Q: The target is tRNA pseudouridine synthase A from Spiroplasma, possibly one domain of it: MYYYLFTIQYDGTDFCGWAKQKGQPTIQGELELAISRVARNSVFRVVGASKTDSGVHAFDQKAWIELNFQPNVEGFLKALNRSLPLGIQVTNVEEISKDFRVRNCKEKTYEYKINLGQNNVFENRFYYLPKKALDLDKLKESLGLFVGTHDFFNFSGLKTEEKEMIETLRTINSIESDLNDDIFKITFKAKGFIRYQIRMIIGACLAYSLDKIDLDKIKRVLNLEEDKMPFIANPEGLMLKKIKY

The starting design is a nanobody: EVQLLESGGGEVQPGGSLRLSCAASGFTLSSAHNSWYRQAPGKQREWVSTIGRGGRTFYAESVKGRFTISRDNAKNTLYLQMSSLRAEDTAVYYCAALGVYSPDEDFIELSELNYWGQGTLVTVKP

Predicted structure:
């Protein structure tokens, strides 16, 4: 068996997330179909570094690929990209050992883009365009609450029964923001995130910036004094930007 | 009230054609992935086709080249054009809208928003 690390970019708009699902178009599913078409009768496995939600994008998704043959890497990459939908591209293939742990990374970087200016019809698949004016000072203030180590269960899509199998005590290394050319960009860095975590954090901060909730509500939910935050940000603004090993 | 209402089913000879329609009310179809599923008697429901939020289309291998999914945003209606029909295409066909969120809200509530129609029967005569 031969082992490769794929670097994959995708526009998530038309896909039901990364993870293969029965009878739905997913990034992993399309990649596996492309491998089957290019390498007929091959045996292979695909393991993604990060499971991105429906509609979420990636610049730097990584996948561990096990193949029962040794391809010509350049030709294989070209053939795969011809077979993939235009919204998915493999940008790099490198040899790795069997023991490479694709999900054991040092840090993942996600970016969430909010367009505070005029809609750009050529870019609007990759940012969130708000319908109401946002209070950026409130948005920045509330984002700061989530830096560091917290139990993020109530800022996750996990059910109570799933909590026993999945660690919810997580550390967010940094949440930084900048505004450039009317694009407000929020950058999250952590070793890993749980289901819906980033989008629920942003959803809460958006709700606060729109005066739908107060800051104390966010603090109480984060301290597990109240049930799950009921808001989740739209996925089109979210992109997996970098995975660092 | 959110509803998906399928129509256009019926009986057809092998090799014939039908066009299924799914009219949506209470939400905008293009805010979600829109799919057709089918279920033959005694079988599990199977996926047929999807048109994504961005308009890309996807087809099950068993229908590729014979079925065409489309969406008319002005009429808020999903279509499945079926041609070269075979006996194995006999099933109840269901319209689905998956991952619906309101384009008029700045965020989605944390409930999974998936809607299903009641189905329309397609019978391909032996």
């Amino acid at each position: 068996m031969y082992y490769y690390l794929f670097t994959i970019q995708y526009d998530g708009t038309d896909f039901c997330g990364w993870a293969k699902q029965k009878g739905q178009p997913t990034i992993q599913g399309e990649l596996e179909l492309a491998i089957s078409r290019v390498a007929r009768n091959s045996v292979f496995r695909v393991v993604g570094a990060s499971k991105t939600d429906s509609g979420v994008h990636a610049f730097d998704q990584k996948a561990w690929i096990e193949l029962n043959f040794q391809p010509n890497v350049e030709g294989f990459l070209k053939a795969l990209n011809r077979s993939l939908p235009l919204g998915i591209q493999v940008t790099n293939v490198e040899e790795i050992s069997k023991d490479f742990r694709v999900r054991n990374c040092k840090e993942k970087t996600y970016e969430y883009k909010i367009n505070l200016g005029q809609n750009n019809v050529f870019e609007n698949r990759f940012y969130y365009l708000p319908k109401k004016a946002l209070d950026l000072d409130k948005l920045k203030e509330s984002l700061g609450l989530f830096v560091g180590t917290h139990d993020f269960f109530n800022f996750s899509g996990l059910k109570t029964e799933e909590k026993e199998m999945i660690e919810t005590l997580r550390t967010i290394n940094s949440i930084e923001s900048d505004l450039n050319d009317d694009i407000f960009k929020i950058t999250f860095k952590a070793k890993g995130f749980i289901r819906y975590q980033i989008r629920m954090i942003i959803g809460a901060c958006l709700a606060y910036s729109l005066d739908k909730i107060d800051l104390d509500k966010i603090k109480r939910v984060l301290n597990l004094e109240e049930d799950k935050m009921p808001f989740i940000a739209n996925p089109e603004g979210l992109m997996l930007k970098k995975i660092k090993y | 009230e959110v509803q998906l209402l399928e129509s256009g089913g019926g009986e057809v000879q092998p090799g014939g054609s039908l066009r299924l329609s799914c009219a949506a009310s209470g939400f905008t179809l293009s805010s979600a992935h829109n799919s057709w599923y089918r279920q033959a008697p005694g079988k599990q429901r199977e996926w047929v086709s999807t048109i994504g939020r961005g308009g890309r289309t996807f087809y099950a291998e068993s229908v590729k080249g014979r079925f065409t999914i489309s969406r008319d945003n002005a009429k808020n209606t999903l279509y499945l054009q079926m041609s070269s029909l075979r006996a194995e295409d006999t099933a109840v066909y269901y319209c689905a809208a998956l991952g619906v969120y309101s384009p008029d809200e700045d965020f989605i509530e944390l409930s999974e928003l998936n809607y299903w129609g009641q189905g329309t029967l397609v019978t391909v005569k032996p």

How does it sit on the target?

A: The binder's H33 in CDR1 and its CDR2 loop gather around target D14 and F15, with binder F58 also reaching target P25. CDR3 pairs its backbone with target P230 and I232 and rests F107 near target A207 and F231. Numbering is sequential along each chain, not by an antibody scheme. All structures and outcomes here are computed predictions, assessed at the interface, rather than measurements.

Q: Take the best design so far as the template. Does the R53S variant bind less or more avidly than the template?

A: Less avidly, by prediction. In CDR2, R53 hydrogen-bonds through its backbone to target D14. Serine has the same backbone, but this design cannot be placed reliably, so the contacts leave the loss unexplained.

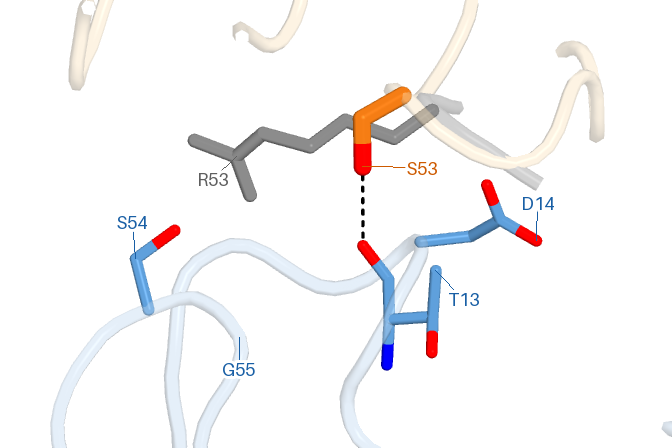
R53S near target T13 and D14, with the old side chain gray, the new one orange and target residues blue. These views use one predicted model apiece and draw its polar contacts as dashes; the text follows the consensus of the predictions, so the two can differ.

Q: Does Y101R improve complementarity at the interface?

A: Yes, predicted binding improves greatly. In CDR3, tyrosine lies against target N234. Arginine keeps that contact and adds a salt bridge to target E236, which probably outweighs the packing lost at binder I108 and L110. This design becomes the template.

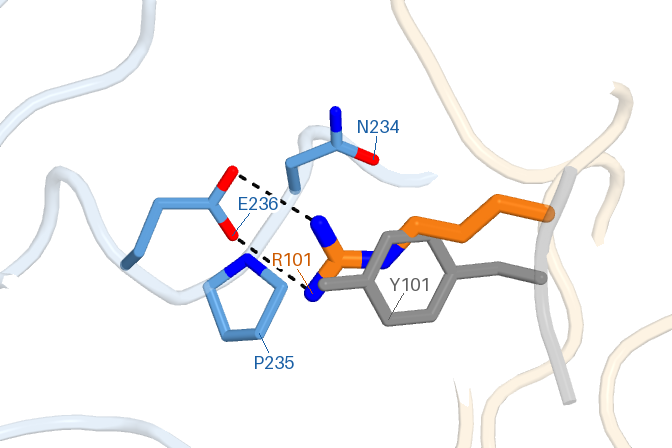
Y101R beside target N234, P235 and E236.

Q: In what direction, if any, would H33Y move binding?

A: Sharply downward in the prediction. Like histidine, tyrosine contacts target D14, F15 and C16 and hydrogen-bonds to target S54 and the F15 backbone. It even adds a bond to the backbone of target T13. These contacts do not explain the drop, though the larger ring may fit poorly.

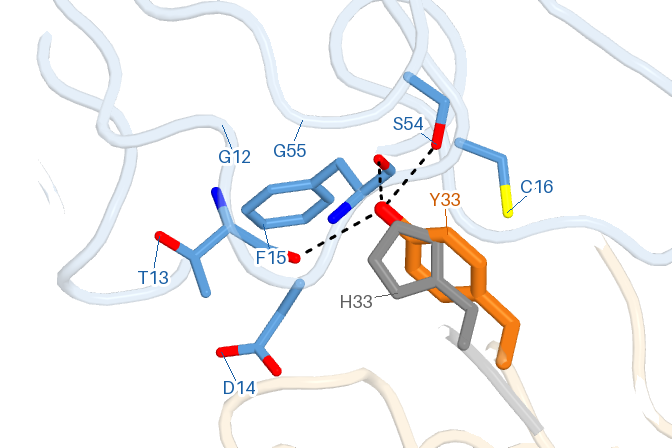
H33Y among target T13, D14, F15, C16 and S54.

Q: Does R56N bind less or more avidly than the template?

A: Less avidly, as modelled. In CDR2, R56 leans on target D14 and hydrogen-bonds to it through the binder's backbone. Asparagine still touches that aspartate but bonds through its side chain, which may be a poorer way to secure the loop.

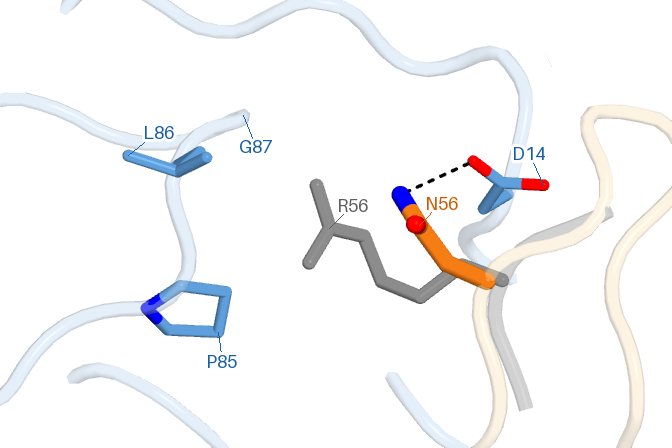
R56N near target D14, P85 and L86.

Q: Does G54H make the interface more complementary?

A: No, predicted binding worsens greatly. The backbone of G54, in CDR2, hydrogen-bonds to target D14, whereas the histidine design has no dependable placement. Glycine allows tight turns and close approach, and this loop may need either.

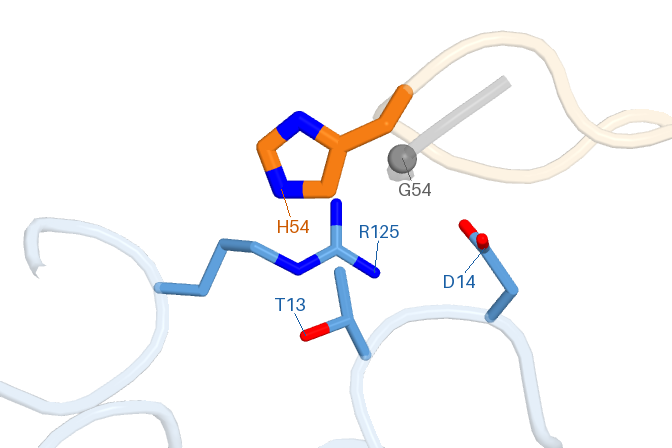
G54H near target T13, D14 and R125.

Q: Which way, if any, would F58Y move binding?

A: Far downward, by prediction. The binder's F58 nestles against target D14, F15 and P25. Tyrosine adds only a hydroxyl, yet how this design docks is uncertain. Perhaps the site lacks room or a partner for that polar group.

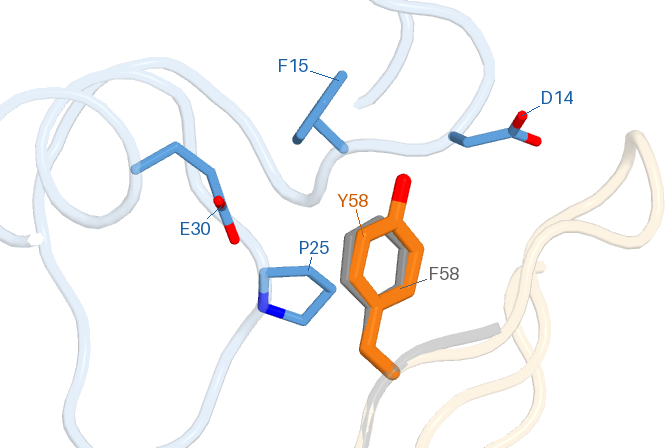
F58Y with target D14, F15, P25 and E30.

Q: Does the L98E design bind less or more avidly?

A: More avidly in the prediction, and it becomes the template. At the start of CDR3, leucine only grazes target C16 and Q24, and glutamate only grazes target C16 and S54. A polar side chain may suit these surroundings, but no clear contact accounts for the gain.

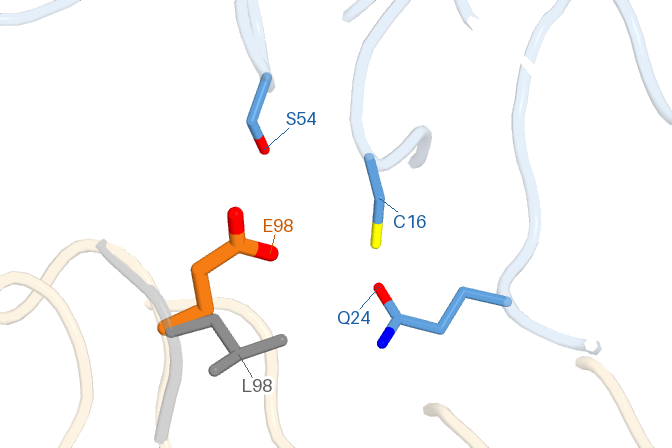
L98E near target C16, Q24 and S54.

Q: Does L110K improve the fit with the target?

A: No, computed binding worsens. In CDR3, L110 sits against target K228, P230 and I232 and shares a backbone hydrogen bond with that proline. Lysine holds no lasting contact, and binder L113 also leaves target Y196. A charged tip seems ill suited to this largely nonpolar patch.

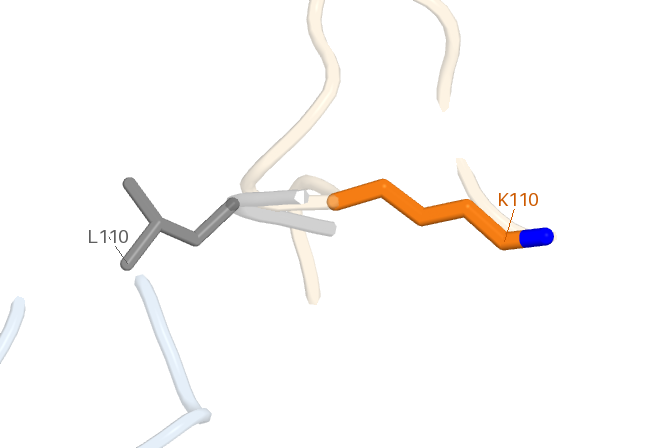
L110K, with the old binder overlaid on the new pose and no target residue near enough to draw.

Q: In what direction would I108L shift binding, if at all?

A: Downward, as modelled. Both CDR3 residues pair backbones with target I232, and leucine adds packing there. However, binder L110 trades target K228 and P230 for Y196. Moving the side chain's branch point may unsettle the neighboring loop.

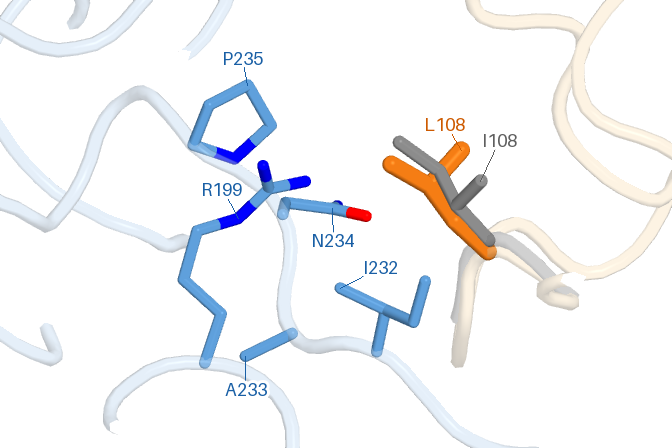
I108L beside target R199, I232 and N234.

Q: Does E109Y bind less or more avidly than the template?

A: More avidly, by prediction, so this substitution is carried forward. In CDR3, glutamate merely brushes target P230 and I232. Tyrosine settles against target P230 and F231, while binder F107 gains target L210. An aromatic face probably suits proline and phenylalanine better than a carboxylate does.

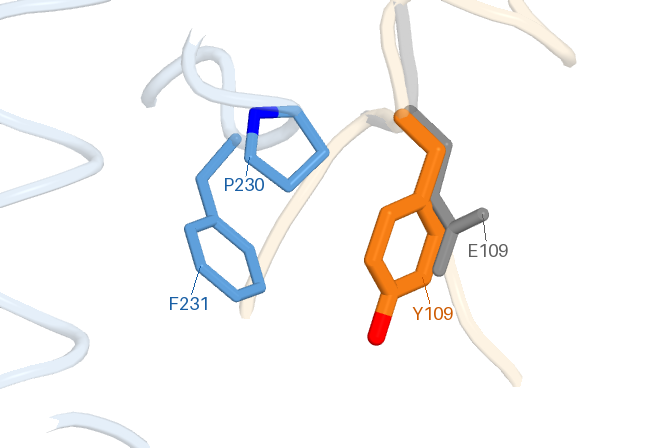
E109Y beside target P230 and F231.

Q: Does F107K improve complementarity?

A: No, predicted binding worsens greatly. In CDR3, F107 covers a mostly nonpolar surface formed by target G203, L206, A207, L210, K212 and F231. Lysine abandons it and only skims target K131, I232 and N234, and the binder's framework also loses packing at Y37 and W47. The ring appears to be a hydrophobic anchor.

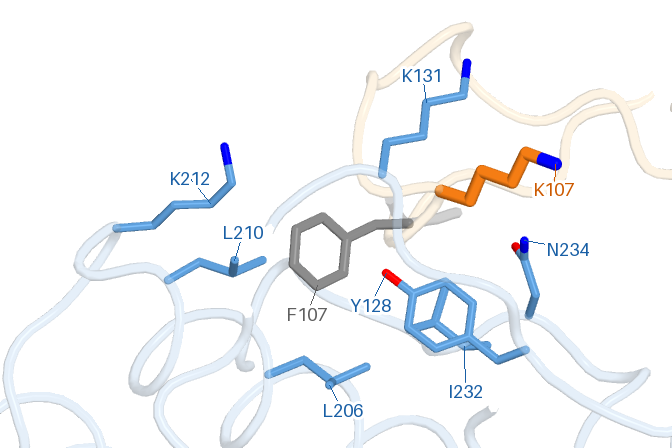
F107K with target K131, L206, L210 and I232.

Q: Which way, if any, would G54R move binding?

A: Steeply downward in the prediction. Arginine reaches target T13 and R125, bringing positive charges together, while binder positions 54 and 55 lose their backbone bonds to target D14. Since histidine also fares badly here, losing glycine's small size or flexibility is a likelier shared cause than charge.

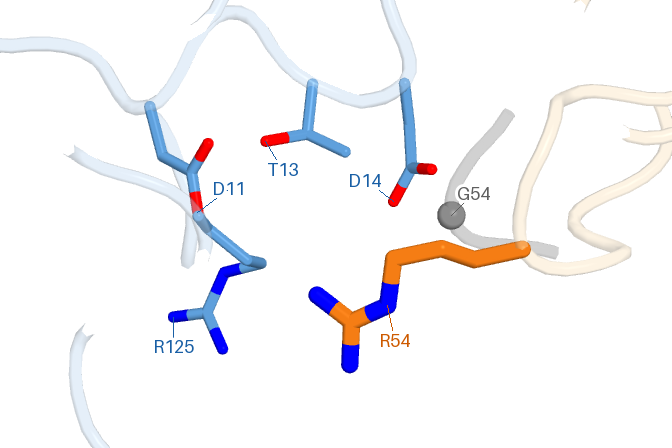
G54R near target T13, D14 and R125.

Q: Does the R101E design bind less or more avidly?

A: Less avidly, as computed. Glutamate still touches target N234 and adds a hydrogen bond to it, but replaces the salt bridge to target E236 with like charges close together. Binder R53 loses its own bridge to that glutamate too. This supports the inference that positive charge suits position 101.

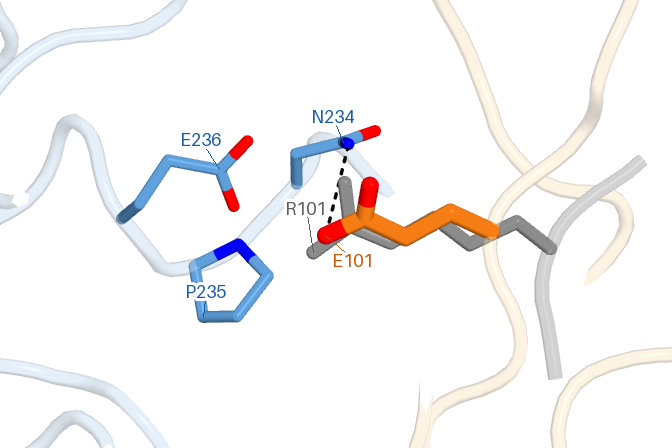
R101E beside target N234, P235 and E236.

Q: Does F58L give a more complementary interface?

A: No, modelled binding worsens greatly. Leucine keeps target P25 but loses target D14 and F15, and binder R56 loses its backbone bond to that aspartate. Together with F58Y, this suggests the site needs a broad, flat ring without a polar tip.

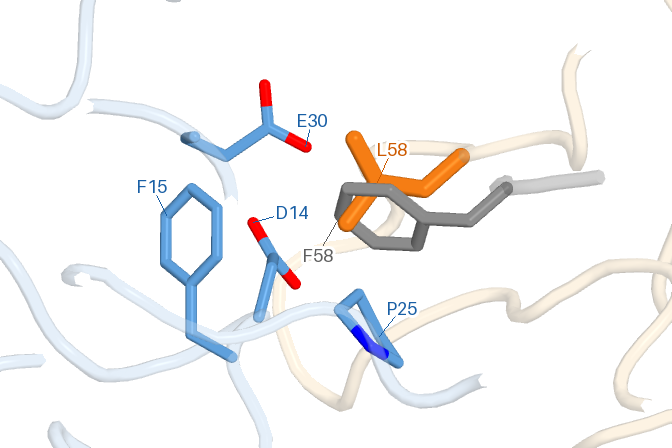
F58L with target D14, F15 and P25.

Q: In what direction, if any, would H33L move binding?

A: No direction; predicted binding stays about level, and the template keeps histidine. Leucine retains only target C16, while binder R53 gains contacts with target T13 and D14 and gives up target E236. Histidine's hydrogen bonds seem dispensable or compensated. Given H33Y, avoiding bulk may matter more here.

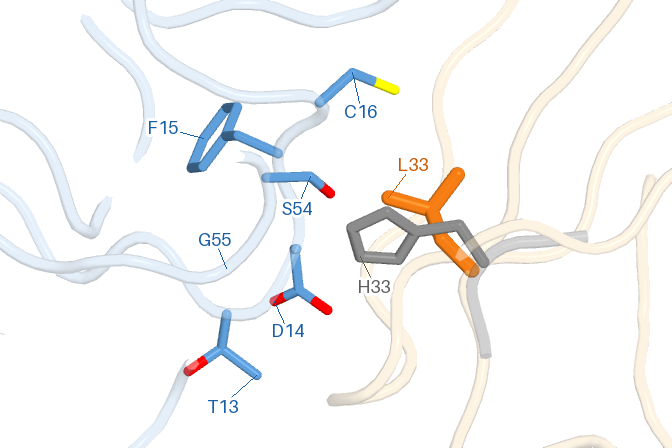
H33L among target D14, F15, C16 and S54.

Q: Does D106W bind less or more avidly than the template?

A: Less avidly, by prediction. In CDR3, aspartate forms a salt bridge with target K132. Tryptophan instead lies on target L206, A207, L210 and F231, while binder F107 loses target G203, L206 and A207. The neighboring rings apparently compete for one surface, at the cost of a charge pair.

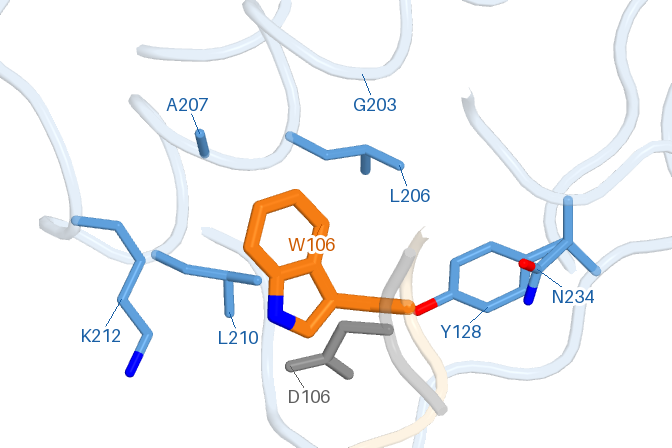
D106W near target G203, L206, A207 and L210.

Q: Which design is best overall?

A: The one carrying L98E, Y101R and E109Y. It is predicted to bind far better than the start, and its interface is modelled with confidence.

Its sequence is: EVQLLESGGGEVQPGGSLRLSCAASGFTLSSAHNSWYRQAPGKQREWVSTIGRGGRTFYAESVKGRFTISRDNAKNTLYLQMSSLRAEDTAVYYCAAEGVRSPDEDFIYLSELNYWGQGTLVTVKP

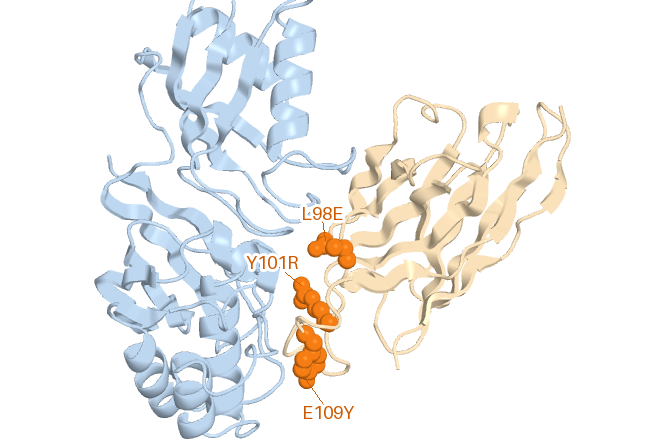
The whole final complex, with the target pale blue, the binder pale orange and side chains that differ from the start as orange spheres.

Q: What does this target want from a binder?

A: Around target D14, F15 and P25, the predictions favor a closely fitted CDR2, with glycine at binder position 54, phenylalanine at 58 and arginines at 53 and 56. Binder position 33 accepts a medium-sized histidine or leucine.

In CDR3, they favor F107 on the target helix bearing L206 and L210, followed by binder I108, Y109 and L110 along target P230 to I232. Complementary charges flank this nonpolar stretch, with binder R101 meeting target E236 and binder D106 meeting target K132. Glutamate is also preferred at binder position 98, for unclear reasons.

On the binder, the predictions argue against bulk at 54, tyrosine at 33 or 58, leucine at 58 or 108, lysine at 107 or 110, negative charge at 101, and a large ring at 106 that competes with F107.